Side-chain changes in a minibinder against a DUF4364 family protein

The target is a DUF4364 family protein from Caldicellulosiruptor.

Target sequence: MADEFNEIHTLAQNKLIILFFLSKINIPIPIQQLDEFVLSTKYMNFFEYQQYLKELEAQKLIHKYDDEIRTYIEISQTGRDVLNILLDLLPKATVEEVEEYIKKNYRRIKLNTEIYSDYKILSPTEYIVICSLREGNSVLFEIKVNVPHVEIAKRICKNWSKNAETVYRLLFENLARNHEEPEKDQ

Starting binder sequence: SVEEDLAELERSLFSVLKLILRNPNLSEEVKKYYMKEVVAVFKNATPETYAEAADEIKELAKEFLEKNN

Structure prediction before any mutation:
Amino acid sequence: MADEFNEIHTLAQNKLIILFFLSKINIPIPIQQLDEFVLSTKYMNFFEYQQYLKELEAQKLIHKYDDEIRTYIEISQTGRDVLNILLDLLPKATVEEVEEYIKKNYRRIKLNTEIYSDYKILSPTEYIVICSLREGNSVLFEIKVNVPHVEIAKRICKNWSKNAETVYRLLFENLARNHEEPEKDQ
Amino acid sequence: SVEEDLAELERSLFSVLKLILRNPNLSEEVKKYYMKEVVAVFKNATPETYAEAADEIKELAKEFLEKNN
């Protein structure tokens, strides 16, 4: 059974586990990635977790941001400072487990954060696909594509996951570089 | 209840640490003193003293704010 020390620290530990995960990730991530961490590690049930998020946000220890597609979450600087003061309340085994989760999942988390698309239904014959490519906290490129069929919307989303950087590079090469000098030499 | 008292103690801990950290006027030495005292009160609390510990943390916050005046 949990000892007395573990019981007194459990509620504070759960908030600290959330802060620690976000601190080690060190970029804003979609809330879904934090949800998956909580569900995978089972340190807290999902109802308690949602309450902790509300409290952490009210205390400004985390920040949420929206874009048109997703909500992102990150630890605030104050949250980092509080975490550092209270870090010894986290059992060493817990710290190691969270670090191992991040090590195993970091590439997937970063990819899902930086390359994302979804579509919205505007009408029975109108779908808007939003595709984004990010680097850390910065949007590098975002497009919106209006299509008449859900099958096309789904195909765009699938192809974006594979081709986003290539599309960005081709767009940059055609729109941002200077094309006039080669033609003038003739 | 003990659970409500622990929740209040936890909220007091996080709230007061935030208050101290975000103060723009007092020295790092003063901030470290009060943060250390707040954490010590939290670590020493038992189920029988959670409410008293929460109150003590709030009193430390009041003392901290008074030094700003």

Every structure here is computed, and every binding outcome is inferred from those models rather than measured.

Q: The binder's Glu10, on helix 1, lies against the target's Leu11, Ala12 and Lys15, hydrogen bonds to the Ala12 backbone and sits near the target's Glu55. How does a variant with valine in place of Glu10 compare with its parent, the starting design?

A: It is predicted to bind far more tightly, and becomes the parent. Val10 keeps the contacts with Leu11 and Ala12. The binder's Arg11 gains a salt bridge to the target's Glu55 and a backbone hydrogen bond with its Gln59, while the binder's Phe14 reaches the target's Leu56. Removing the acid probably relieves repulsion and frees Glu55 to pair with arginine.

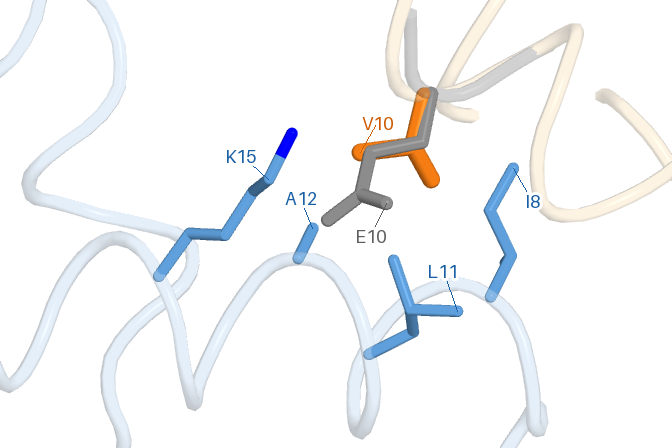
Valine (orange) in place of the binder's Glu10 (gray), with the target's Ile8, Leu11, Ala12 and Lys15 in blue. Dashes in these pictures mark polar contacts in a single prediction; the text counts only contacts that most of the models share.

Q: Further along helix 1, the binder's Leu21 rests on the target's Asp81, Val82 and Ile85. Does serine in place of Leu21 improve recognition of the target?

A: No, predicted recognition worsens, and the parent stays. Serine only grazes Asp81, and the binder's Phe42 and Lys43 lose touch with the target's Ala12 and Leu89, respectively. A small polar side chain seems unable to cover this largely hydrophobic patch.

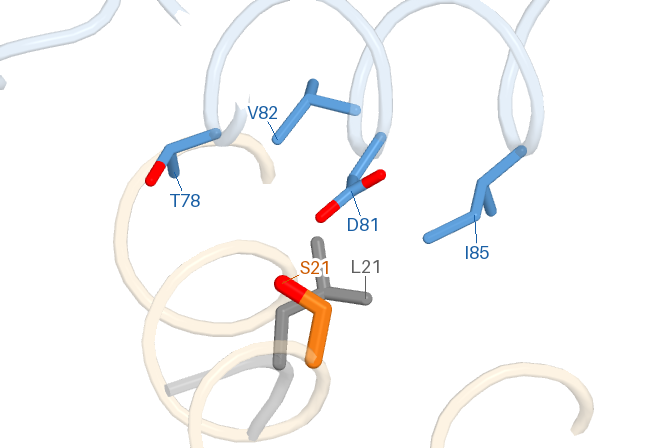
Serine in place of Leu21, beside the target's Thr78, Asp81, Val82 and Ile85.

Q: The binder's Phe14, in the middle of helix 1, nestles among the target's Lys15, Leu16, Leu56, Leu61, Val82 and Leu86. With arginine in place of Phe14, does the binder become less sticky?

A: Yes, it is predicted to be far less sticky, so phenylalanine stays. The model finds no reliable bound arrangement from which to read contacts. A likely cause is the cost of burying a positive charge among leucines and next to a lysine.

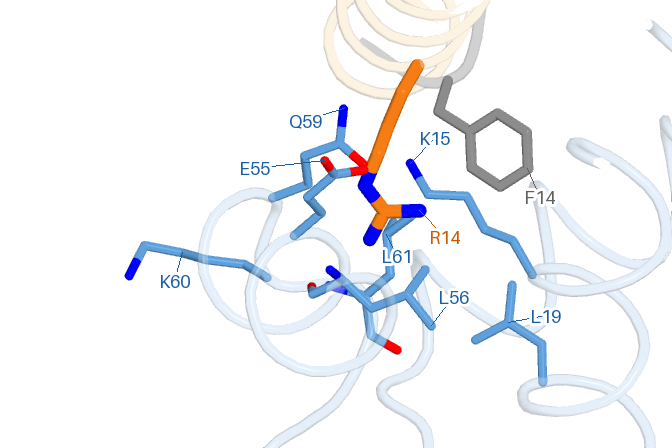
Arginine in place of Phe14, laid onto the parent's pose, with target residues including Lys15, Leu19, Leu56 and Leu61.

Q: The binder's Arg22, at the end of helix 1, leans on the target's Thr78. Does leucine in place of Arg22 impair binding?

A: No, predicted binding is left about intact, and with no gain the parent is kept. Leucine hardly reaches Thr78, which suggests that this contact contributes little.

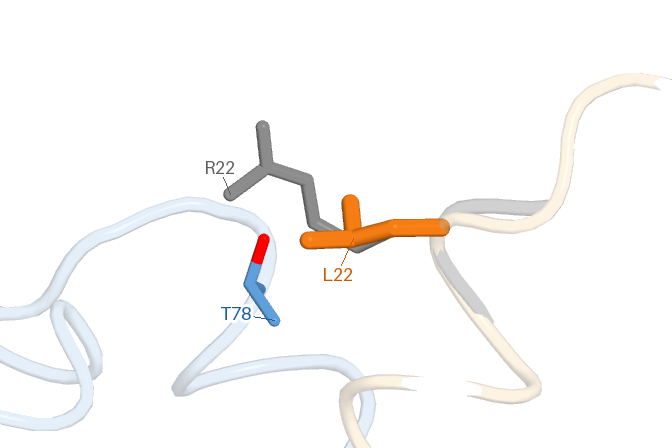
Leucine in place of Arg22, next to the target's Thr78.

Q: Early in helix 1, the parent's Leu6 touches the target's Ile8. How does a variant with valine in place of Leu6 compare?

A: It is expected to bind much as the parent does, and is not adopted. Val6 meets the target's Ile8 and Leu11, and the binder's Val10 also reaches Ile8. Meanwhile the binder's Phe42 leaves the target's Ala12, and the binder's Glu3 approaches the like-charged Glu7 of the target. These shifts may offset each other.

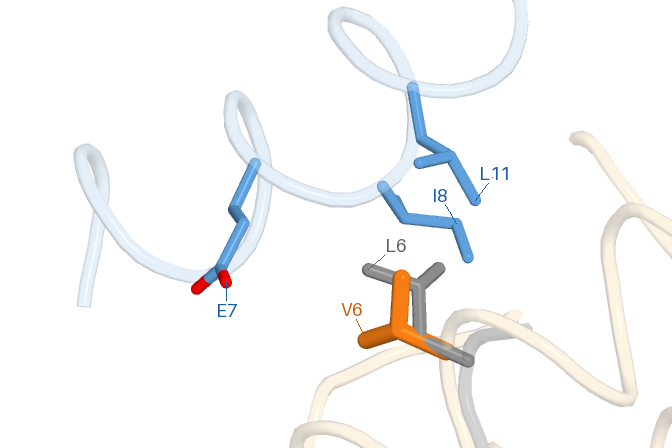
Valine in place of Leu6, with the target's Glu7, Ile8 and Leu11.

Q: On helix 2, the binder's Val39 just brushes the target's Ile85 and Leu86. Does methionine in place of Val39 confer better recognition?

A: No, computed recognition is far worse, and valine stays. No trustworthy complex emerges. The longer side chain may crowd the interface or disturb the packing of the binder's own helices.

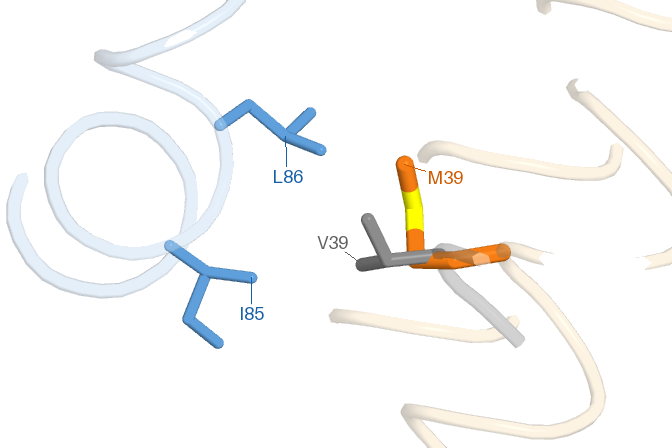
Methionine in place of Val39, near the target's Ile85 and Leu86.

Q: The parent still has Leu6 against the target's Ile8. With alanine in place of Leu6, does the binder lose stickiness?

A: No, it is predicted to become far stickier, and this variant, carrying Ala6 and Val10, is the new parent. Ala6 sits against the target's Glu7, and Val10 gains Ile8. The binder's Glu3 nears Glu7, while its Phe14 and Lys43 lose the target's Leu56 and Leu89, respectively. The contacts alone do not explain the gain, since valine at position 6 also brings Val10 to Ile8. Perhaps only the smaller alanine lets the helix settle comfortably.

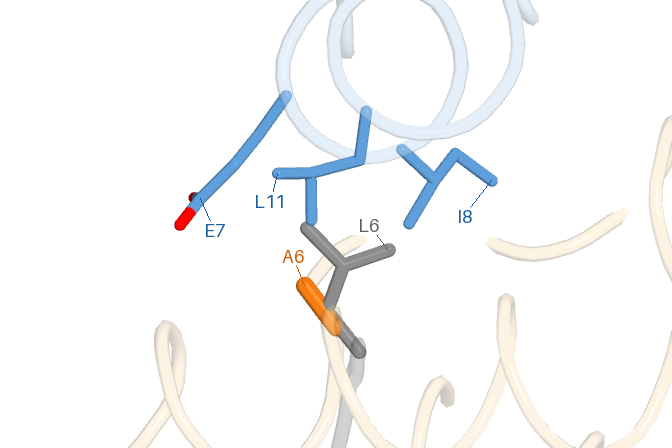
Alanine in place of Leu6, with the target's Glu7, Ile8 and Leu11.

Q: The binder's Ala45, in the loop after helix 2, makes faint contact with the target's Ile8. Does tyrosine in place of Ala45 impair binding?

A: Yes, modelled binding is greatly impaired, and the change is dropped. Tyrosine finds no lasting partner on the target. The binder's Ala6 shifts from the target's Glu7 to Ile8, and its Phe14 loses the target's Ala12, hinting that the bulky ring nudges the binder out of position.

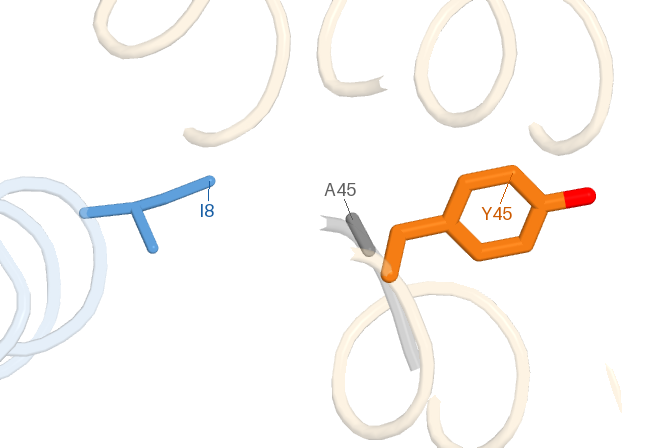
Tyrosine in place of Ala45, near the target's Ile8.

Q: At the same loop position, just within reach of the target's Ile8, how does threonine in place of Ala45 compare with the parent?

A: Its predicted binding is about the same, so alanine remains. Threonine also only skims Ile8. The site appears to have room for a modest side chain, though not for a large ring.

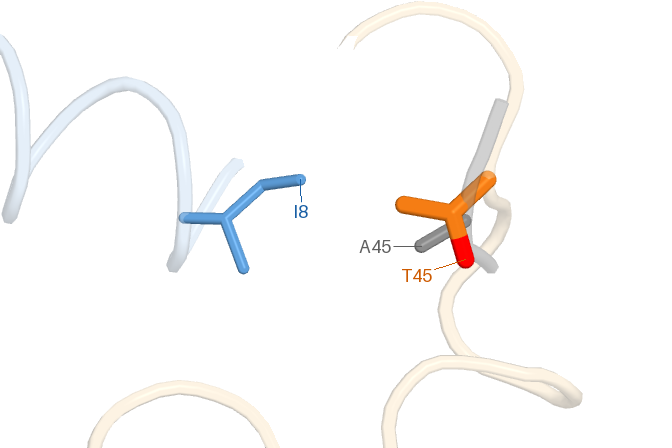
Threonine in place of Ala45, near the target's Ile8.

Q: The binder's Met35, on helix 2, presses against the target's Ile85. Does leucine in place of Met35 improve recognition?

A: No, predicted recognition is essentially unaffected, and the parent stands. Leucine keeps the Ile85 contact, so either hydrophobic side chain seems to serve.

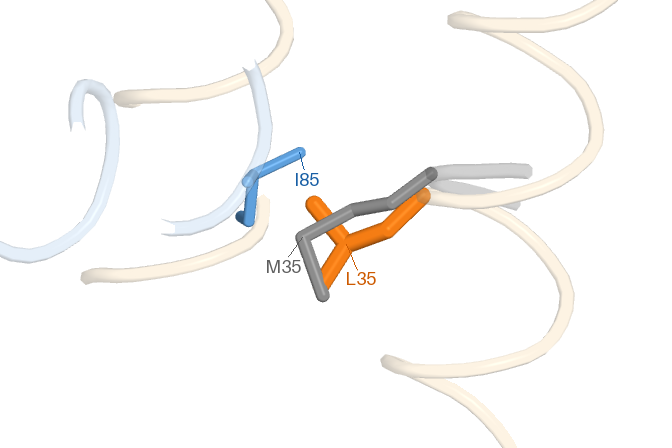
Leucine in place of Met35, beside the target's Ile85.

Q: The binder's Leu9, on helix 1, lies against the target's Ile8. With isoleucine in place of Leu9, is the binder less sticky?

A: No, it is modelled as about equally sticky, and leucine is retained. Isoleucine still meets Ile8, as might be expected from its similar size and chemistry. The binder's Glu3 moves away from the target's Glu7 without evident benefit.

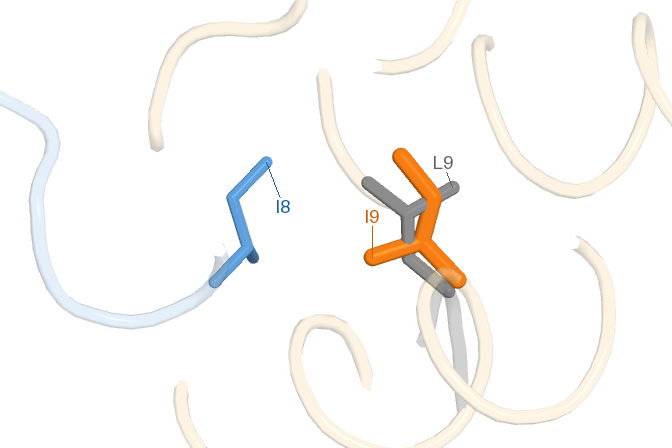
Isoleucine in place of Leu9, beside the target's Ile8.

Q: The binder's Val41, on helix 2, has no consistent contact with the target. Does threonine in place of Val41 impair binding?

A: No, computed binding holds about level, and the parent is unchanged. Threonine makes no regular contact either, and its similar shape probably makes it easy to accommodate.

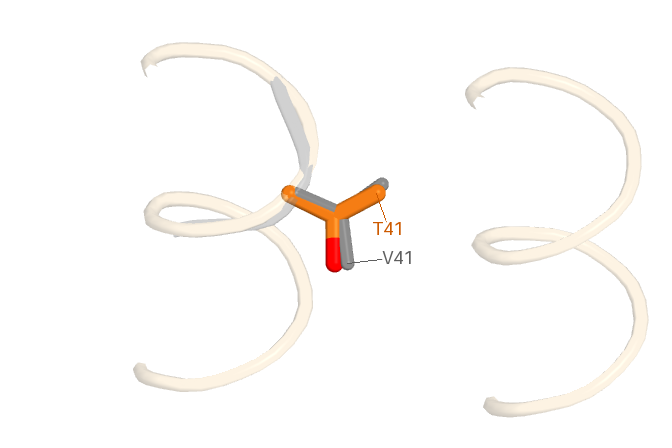
Threonine in place of Val41, with no target residue close enough to draw.

Q: In the current parent, Phe14 is surrounded by the target's Ala12, Lys15, Leu16, Leu61, Val82 and Leu86. How does a variant with leucine in place of Phe14 bind?

A: It is predicted to bind far more weakly, and is set aside. Of those partners, leucine keeps only Leu61. The binder's Arg11 no longer lies snugly against the target's Glu55, and its Ala6 trades the target's Glu7 for Ile8. As both leucine and arginine fare badly, the pocket seems to need a large ring as well as hydrophobic character.

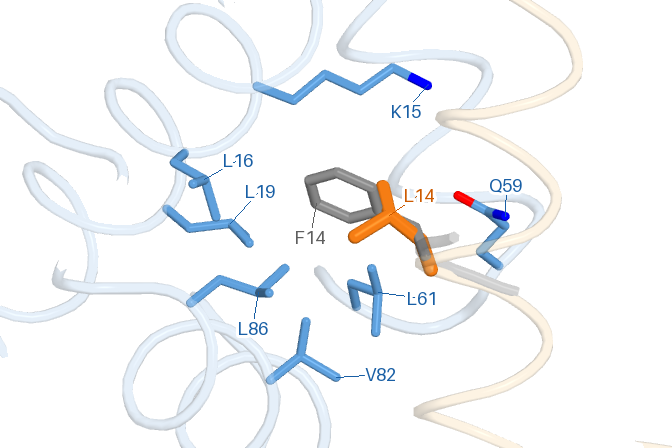
Leucine in place of Phe14, among target residues including Lys15, Leu16, Leu61, Val82 and Leu86.

Q: The binder's Leu13, on helix 1, contacts the target's Leu86. Does tyrosine in place of Leu13 confer better recognition?

A: No, predicted recognition worsens sharply, and leucine stays. The variant cannot be placed on the target with confidence. Tyrosine's rigid ring and hydroxyl may not fit a close hydrophobic space.

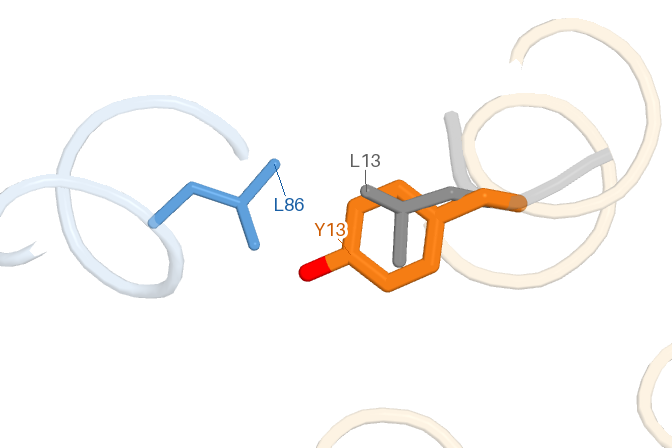
Tyrosine in place of Leu13, laid onto the parent's pose beside the target's Leu86.

Q: The binder's Glu48, in the loop before helix 3, has no stable partner on the target. Does alanine in place of Glu48 impair binding?

A: No, binding is predicted to stay much the same, and the change is not carried forward. Alanine does not engage the target either, so this charge appears dispensable.

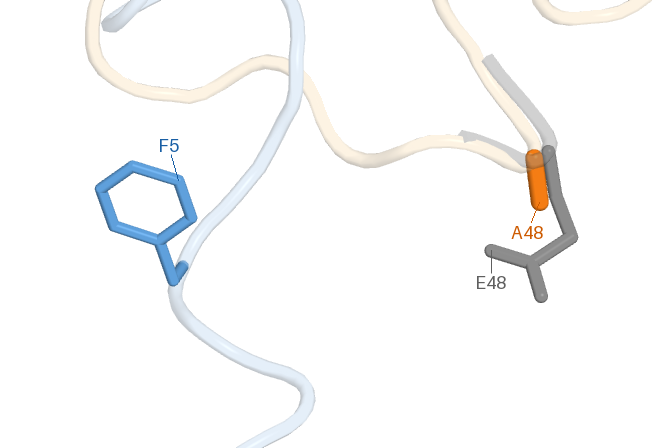
Alanine in place of Glu48, with the target's Phe5.

The best design overall has alanine in place of Leu6 and valine in place of Glu10. It is predicted to bind far better than the start, and its interface is modelled with confidence.

Final binder sequence: SVEEDAAELVRSLFSVLKLILRNPNLSEEVKKYYMKEVVAVFKNATPETYAEAADEIKELAKEFLEKNN

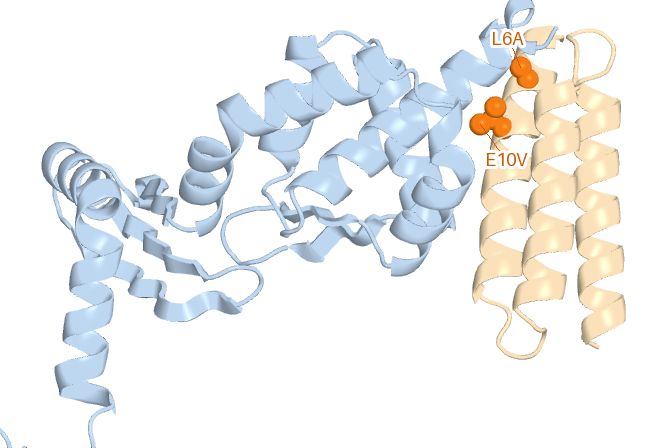
The whole final complex, with the target pale blue, the binder pale orange and the side chains that differ from the start as orange spheres.

Against this target, the predictions favor a hydrophobic face on the binder's helix 1, centred on an aromatic Phe14 among the target's Leu16, Leu61, Val82 and Leu86. The binder's Leu13, Leu17 and Leu21 cover the adjoining surface around the target's Ile85 and Leu86, although Leu17 is untested. The models prefer a very small residue at binder position 6 and a compact nonpolar one at 10, with Arg11 pairing with the target's Glu55. Binder positions 9 and 35 accept similar hydrophobic replacements, while the changes tried at 22, 41 and 48 matter little.

On the binder, the predictions disfavor an acid at position 10, a charged or smaller residue at 14, and a short polar one at 21. They also count against added bulk at 13 and 39 and a large ring at 45, so a position with little target contact should not be assumed to have room to spare.